Interviewer: What surface does the binder cover on this target, a BPTI/Kunitz inhibitor domain-containing protein from Lucilia cuprina?

Designer: A patch of strands and neighbouring loops, mixing hydrophobic and charged side chains. Every structure and outcome here is computed rather than measured.

Interviewer: The target sequence is: MKVIHIISLIVVLFATYSSGQRCLGGPVTSVCAGDPNIGQTGANCVARILWFYNTAIRQCRRMLYLGCGGNDNRWCSYIDCKLGCRRGRL

The starting nanobody, numbered sequentially along its chain, is: QVQLQESGGGLVMTGGSLRLSCAVSGRTSYSNLIAWFRQAPGKEREFVSGMIVALGITYSADSVKDRFTISRDKTKNTVYLQMNSLKPEDTAVYYCAAGYWDLDSNLPSESSYYYWGQGTQVTVSS

Co-folded model of the target and the binder:
């Protein structure tokens, strides 16, 4: 196998890994706790619909994230939130 | 774990004013959705005024929006309801309630609020 094919495979792995772990407005690591915090507006803050875990009703709900700040109770998708927070619901 | 305690109720004459306070304690910082509800004897509990705390956006029932103002003290974990030009029909038990705002919230609905105080009586006499 040529060196160029190995390099291409490594680049694809890093690209897919990075894409799978990030979304615009998502935190590095999401948590299933704390009050939701929609963050704040600003010149480079892009508003997004994200998700949070509502601990009072044990459900994942939609938030309007303002693009900056906030806390780690913020999830890129419903499925990510449901899977990441499943153990505290039963 | 969020606890709400209302205060400031009492007897007042028609045309008078009262300020209700809602102290929020327990787990962490502010719920991002806080509202006042009231229940008169023999009637269903009804929405009065509320706030999306993080945005500073307030919303009130039409019957009170010109007379009642909801506000928050940023340095205290306390929300207020300023009630002016009180009428006998404002007589009720007033409840503070808290929840988490989301894009599907029905803000005047009790279903959006998960934590409730015990209430404070307001009586408006002629």
């Amino acid at each position: 196998m040529k060196v160029i094919h190995i390099i291409s495979l490594i680049v694809v792995l890093f690209a897919t890994y990075s894409s799978g772990q990030r979304c615009l407005g998502g935190p590095v690591t999401s948590v299933c706790a704390g009050d939701p915090n929609i963050g704040q507006t600003g010149a480079n803050c892009v508003a997004r619909i994200l998700w949070f875990y509502n601990t009072a009703i044990r459900q994942c709900r939609r938030m309007l994230y303002l693009g900056c700040g906030g806390n780690d109770n913020r999830w890129c998708s419903y499925i990510d939130c449901k899977l990441g927070c499943r153990r505290g619901r039963l | 774990q969020v606890q709400l305690q209302e205060s400031g109720g009492g007897l007042v004459m028609t045309g008078g004013s009262l300020r209700l306070s809602c102290a929020v304690s327990g787990r962490t910082s502010y719920s991002n959705l806080i509202a006042w509800f009231r229940q008169a004897p023999g009637k269903e509990r009804e929405f009065v005024s509320g706030m999306i705390v993080a945005l500073g956006i307030t919303y009130s029932a039409d019957s009170v929006k010109d007379r009642f103002t909801i506000s928050r003290d940023k340095t205290k974990n306390t929300v207020y309801l300023q009630m002016n030009s009180l009428k006998p029909e404002d007589t009720a038990v007033y409840y503070c309630a808290a929840g988490y705002w989301d894009l599907d919230s029905n803000l005047p609905s009790e279903s959006s609020y998960y934590y409730w105080g015990q209430g404070t009586q307001v009586t408006v006499s002629s």

How do they meet?

Designer: The binder's CDR3 lies across the target's strands, from I49 to L64, while CDR1 and CDR2 reach the loop carrying D35 and I38.

Interviewer: Evaluate the effect of the binder mutations Y30N+N32Y+V53L on affinity.

Designer: Predicted affinity increases, making this the running best. In CDR1, Y30 only grazes the target's D35, whereas N30 hydrogen-bonds to the backbone of I38 and G39. Y32 replaces a marginal contact with packing and a hydrogen bond to D35, and the binder's R27 gains a salt bridge there. Position 53 makes no lasting contact. CDR1 seems better seated, though no mutation is isolated.

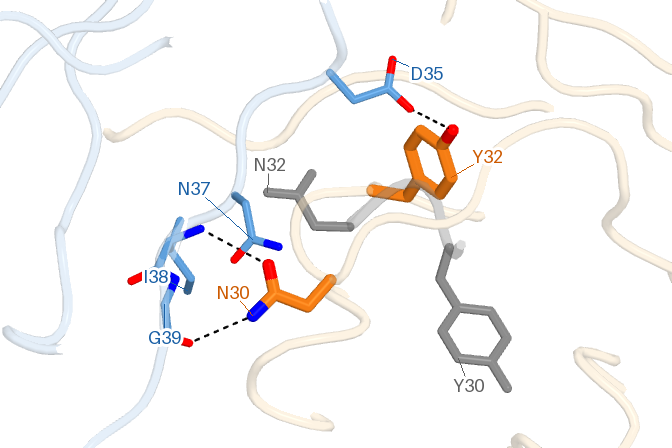
Y30N and N32Y near D35, I38 and G39, with the old binder overlaid on the new pose, old side chains gray, new ones orange and target residues blue. Dashes in these pictures mark polar contacts in a single prediction; the discussion ignores those that don't recur across predictions.

Interviewer: What's the binding outcome of N30Y+D104A+Y114I+Y115K?

Designer: A large predicted reduction. Restoring tyrosine at 30 forfeits the backbone hydrogen bonds. In CDR3, A104 cannot keep the salt bridge to the target's R62, and I114 loses the hydrogen bond to N54 and packing on I57. K115 drops a faint contact.

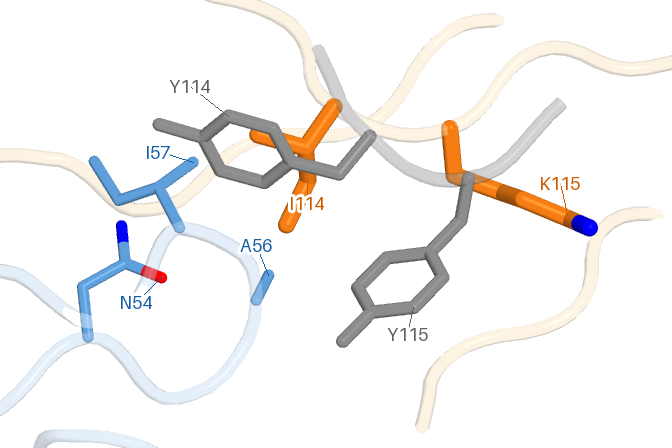
Y114I and Y115K beside the target's N54, A56 and I57.

Interviewer: Is binding diminished in the R27Q+S31R+Y32S+L103A variant?

Designer: Yes, sharply, by prediction, and no reliable pose emerges. In the running best, R27 and Y32 hold the target's D35, S31 bonds to its loop backbone, and L103 rests against I49, R62, M63 and L64. Disturbing both regions is probably too much.

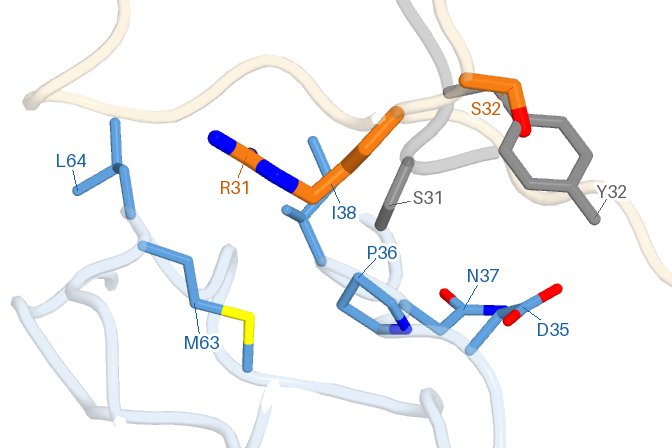
S31R and Y32S near the target's D35, P36 and I38.

Interviewer: Would S29Y+N30R+D102Q hurt the binder's grip?

Designer: Yes, modelled binding weakens greatly. The larger Y29 and R30 lose their predecessors' hydrogen bonds to the target's loop backbone. Q102 still lies against F52 and R61 but, being neutral, forms no salt bridge with R61.

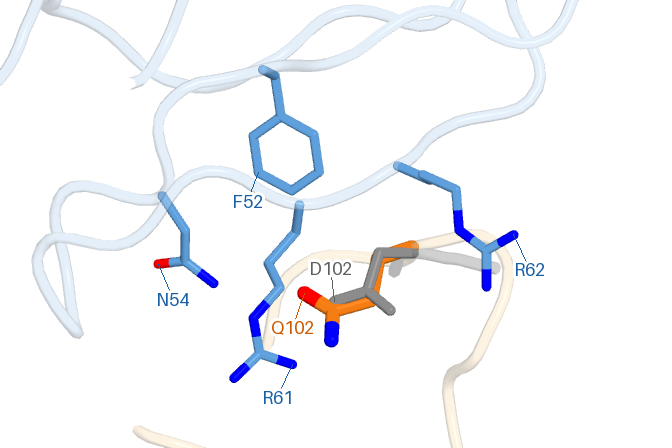
D102Q beside the target's F52 and R61.

Interviewer: Is A54V+Y100H+L103P+D104L something I'd regret ordering?

Designer: Probably; predicted binding gets far worse, and the pose is uncertain. L103 normally makes a backbone hydrogen bond with the target's R62, and proline, lacking an amide hydrogen, may disrupt that pairing. Leucine also removes D104's charge, while the other mutations alter residues touching I38 and D35.

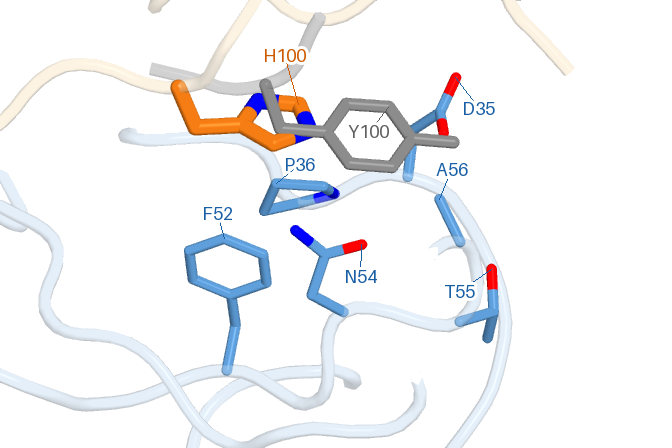
Y100H near the target's D35, P36, F52 and N54.

Interviewer: True or false: Y100H+W101I+D102E+L103F binds less tightly than the running best.

Designer: True, it is predicted to bind less tightly, in a shifted pose. H100 loses the target's D35 and N54, I101 loses L64, and F103 keeps its backbone bond but leaves M63 and L64. E102 preserves the R61 salt bridge and adds a hydrogen bond to N54, apparently too little compensation.

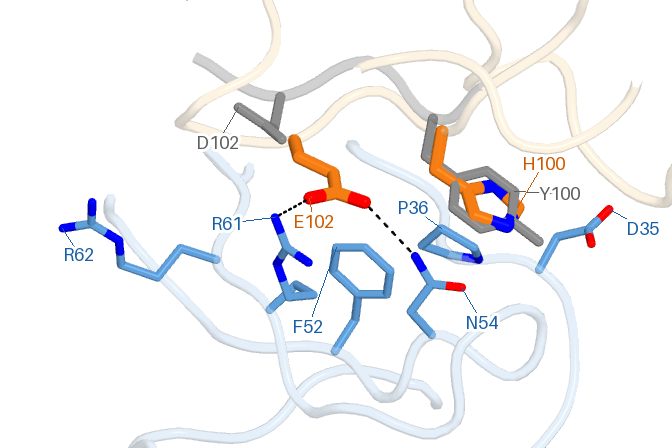
Y100H and D102E near the target's D35, F52, N54 and R61, with the old binder overlaid on the new pose.

Interviewer: How does S31N+Y100S+Y115D affect affinity?

Designer: Computed affinity decreases. Like histidine, serine at 100 retains the target's P36 and F52 but loses D35 and N54, suggesting that tyrosine's reach matters. N31 touches the loop without serine's backbone hydrogen bonds, and D115 has no stable contact.

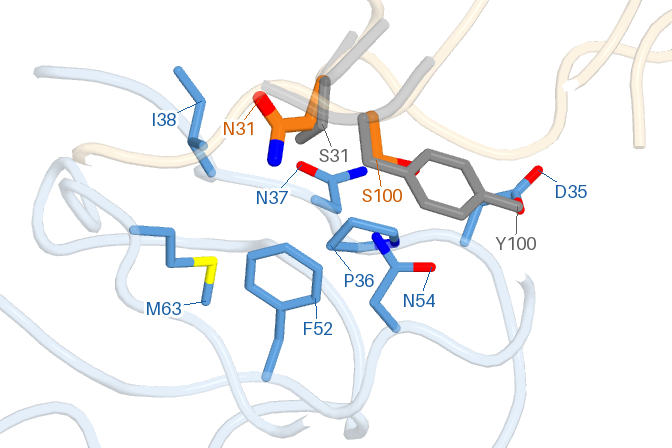
Y100S and S31N near the target's D35, P36, I38 and F52.

Interviewer: What's the outcome of R27G+S31R+Y115W?

Designer: A steep drop in predicted binding. G27 gives up the salt bridge to the target's D35. R31 lies against P36 and I38 without hydrogen-bonding to them, and the binder's neighbouring N30 loses its bonds too. W115 gains packing on A56, which seems no substitute.

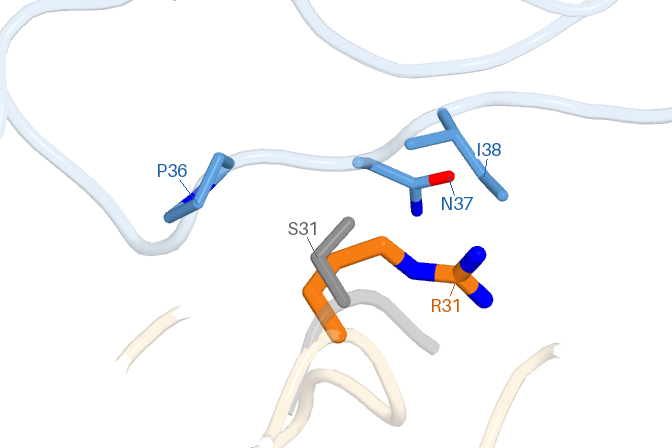
S31R beside the target's P36, N37 and I38.

Interviewer: Does A54G+S111G+S112G diminish binding?

Designer: No, predicted binding is about the same, so the running best stands. In CDR2, G54 largely lets go of the target's I38, but the binder's L55 picks up I38 and L66, perhaps compensating. Positions 111 and 112 make no lasting contact before or after.

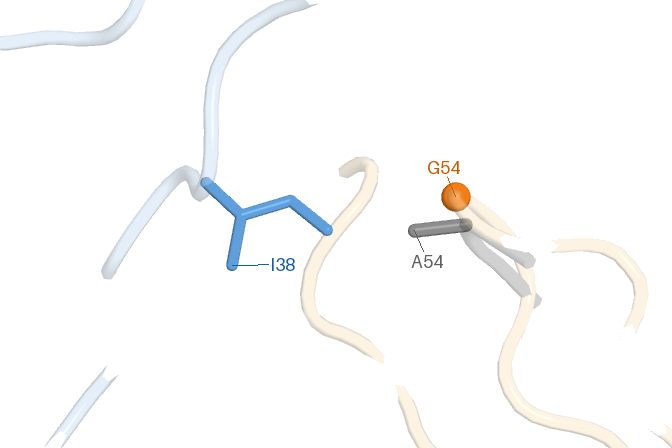
A54G beside the target's I38.

Interviewer: Would S31F+Y114I+Y115G hurt the grip?

Designer: Yes, it is expected to weaken considerably. F31 reaches further, to the target's F52 and M63, yet the backbone hydrogen bonds from binder positions 29, 30 and 31 disappear. Bulk here may push CDR1 out of place. I114 again loses N54 and I57, and G115 loses a faint touch on A56.

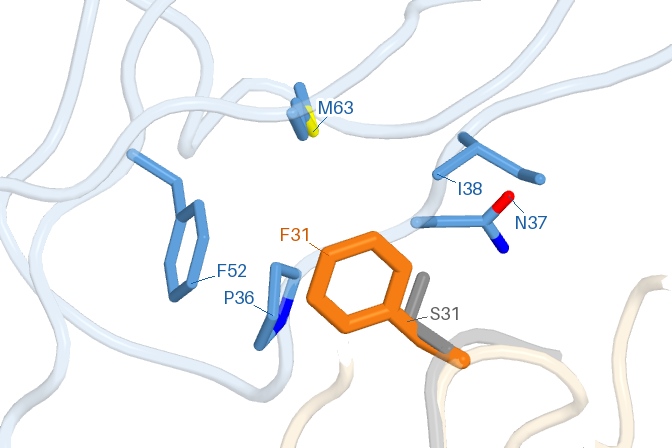
S31F among the target's P36, I38, F52 and M63.

Interviewer: Would I regret ordering N30V+L103T?

Designer: Probably; modelled binding is far worse. Valine's side chain cannot hydrogen-bond, and position 30 disengages. T103 keeps the backbone bond with the target's R62 but packs only on M63, suggesting that this hydrophobic patch needs leucine's length.

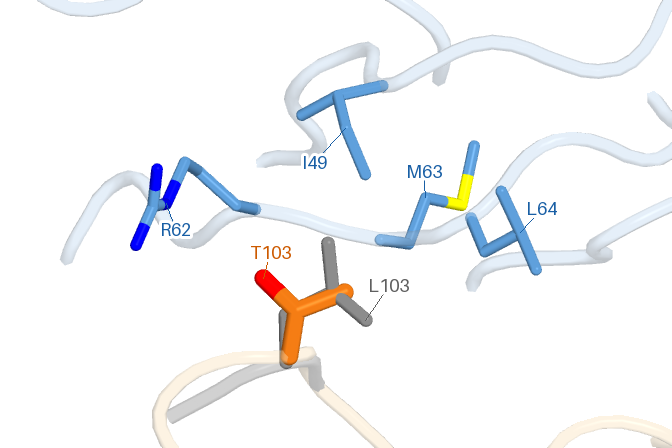
L103T beside the target's I49, R62, M63 and L64.

Interviewer: True or false: N30Y+Y32A+N106S+Y114S binds less tightly than the running best.

Designer: True, much less tightly in the prediction. Y30 again loses the target's loop, A32 no longer holds D35, and S114 loses N54 and merely brushes A56 and I57. Position 106 has no regular contact either way.

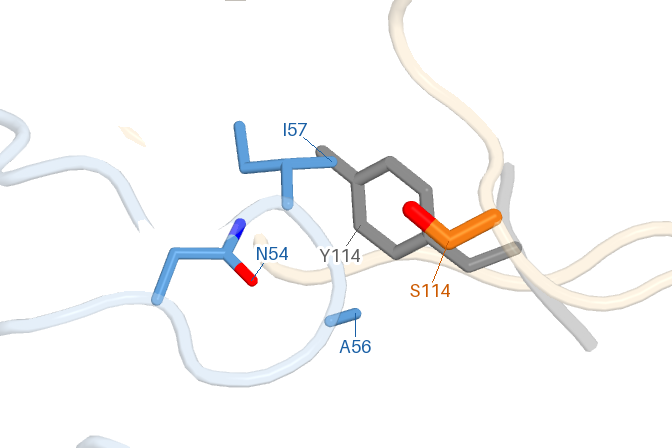
Y114S near the target's N54, A56 and I57.

Interviewer: Evaluate the effect of S29T+N30Q+S31G.

Designer: No discernible effect on predicted affinity, and the running best stays. T29 disengages, but Q30 keeps a hydrogen bond to the target's G39 backbone and packs on N37, while G31 bonds to P36 through its own backbone. An amide at 30 and a small residue at 31 seem sufficient.

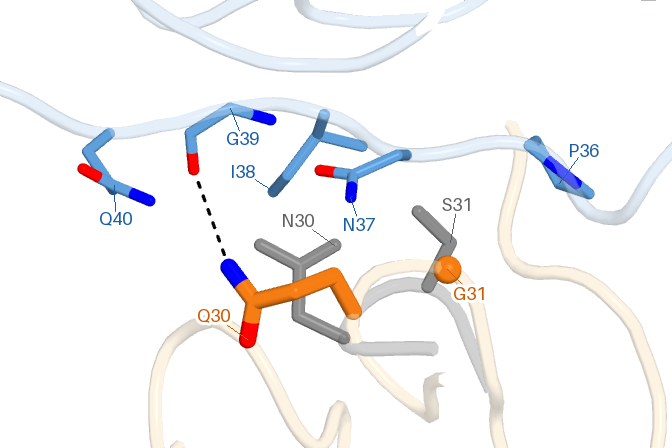
N30Q and S31G along the target's loop from P36 to Q40.

Interviewer: What's the binding outcome of S29D+L103H+D104E+Y114S?

Designer: A large computed reduction, with no dependable pose to inspect. Plausibly, D29 is repelled by the target's D35, which serine rests against, and polar H103 suits leucine's patch poorly. S114 also removes the ring lying on A56 and I57, though E104 keeps its charge.

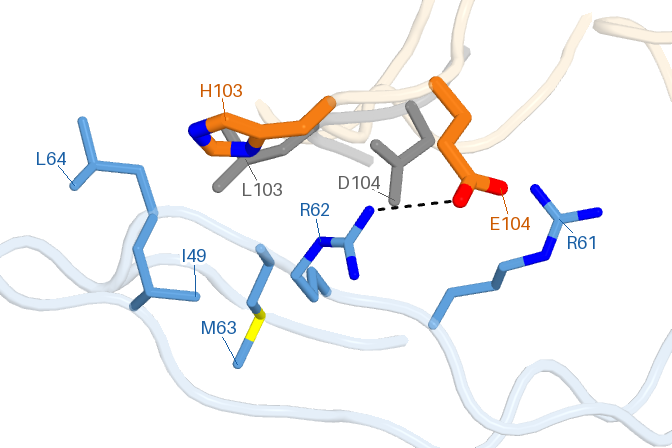
L103H and D104E near the target's I49, R62, M63 and L64.

Interviewer: Is binding diminished with Y100E+D102E+L103P+D104Y?

Designer: Yes, severely in the prediction, and the binder's placement is unresolved. E100 would put an acid where tyrosine bonds to the target's acidic D35. P103 again threatens the backbone pairing, and Y104 cannot form the R62 salt bridge. Any of these could outweigh the conservative D102E.

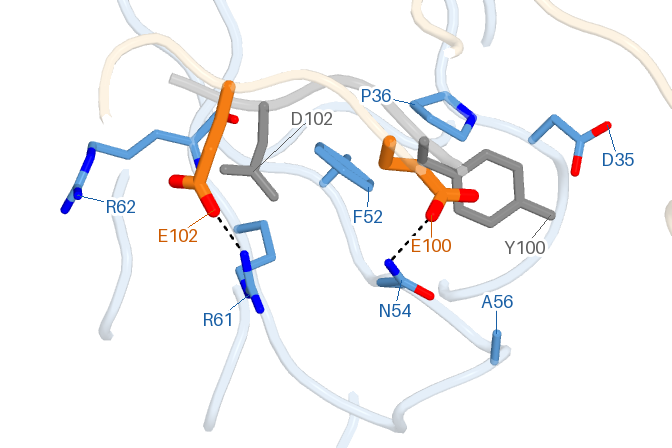
Y100E and D102E near the target's D35, F52 and R61.

Interviewer: Would A54G+P108Y+S111G+Y115M hurt the grip?

Designer: No, it is predicted to improve it, and this becomes the running best. None of the new residues holds the target steadily, so light contacts with I38 and A56 go. Elsewhere, the binder's S31 gains a bond to the N37 backbone and L55 meets L66, while R27's salt bridge and N30's bond to I38 are lost. These contacts don't explain the gain.

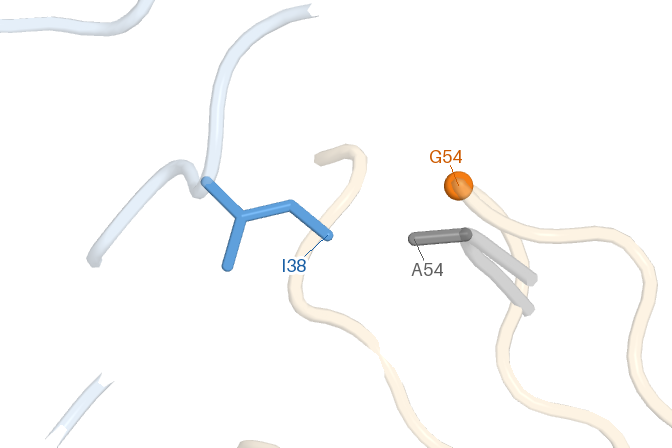
A54G near the target's I38.

Interviewer: Is N106S+L107P something I'd regret ordering?

Designer: No, it improves predicted binding and is carried forward. Neither position has a lasting target contact, before or after. Nearby, the binder's L103 adds a hydrogen bond with R62 and D104 packs on R61, while S29 gains packing on N37. Proline may steady CDR3, but the mutations are not separated.

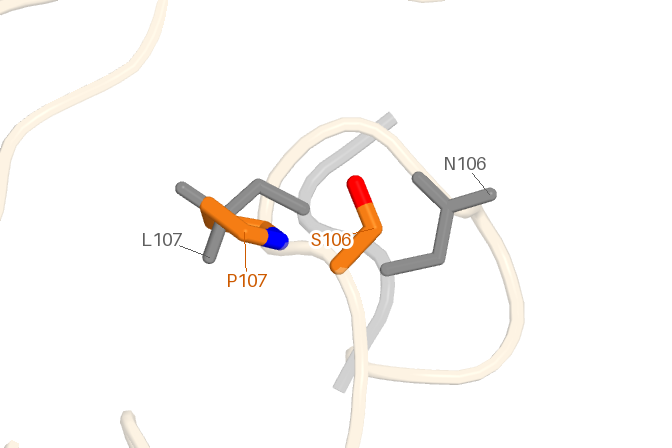
N106S and L107P, with no target residue close enough to be drawn.

Interviewer: Which design is best overall?

Designer: That last variant, predicted to bind far better than the start, with a confidently modelled interface. It carries Y30N+N32Y+V53L+A54G+N106S+L107P+P108Y+S111G+Y115M.

Its sequence is: QVQLQESGGGLVMTGGSLRLSCAVSGRTSNSYLIAWFRQAPGKEREFVSGMILGLGITYSADSVKDRFTISRDKTKNTVYLQMNSLKPEDTAVYYCAAGYWDLDSSPYSEGSYYMWGQGTQVTVSS

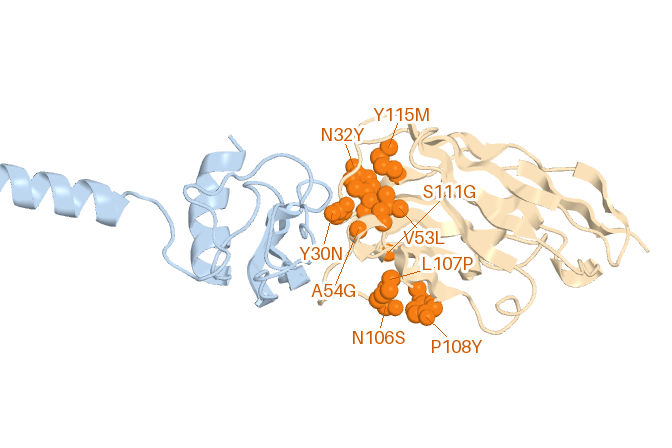
The final complex, with the target pale blue, the binder pale orange and side chains that differ from the start as orange spheres.

Interviewer: So what does this target want from a binder?

Designer: Since the mutations come in groups, each preference is an inference. Against the target's D35 to G39 loop, the predictions favor small residues at binder positions 29 and 31, an amide at 30, and tyrosines at 32 and 100 that hydrogen-bond to D35.

Along the strands, they favor W101 against I38 and L64, acids at 102 and 104 facing R61 and R62, and leucine at 103, combining hydrophobic packing with backbone pairing. Y114 covers N54, A56 and I57. Positions outside the interface, such as 106 to 108, leave room for tuning.

They disfavor bulk at 29 or 31, losing the amide at 30 or either acid, shrinking the interface tyrosines, and putting proline or a small or polar residue at 103.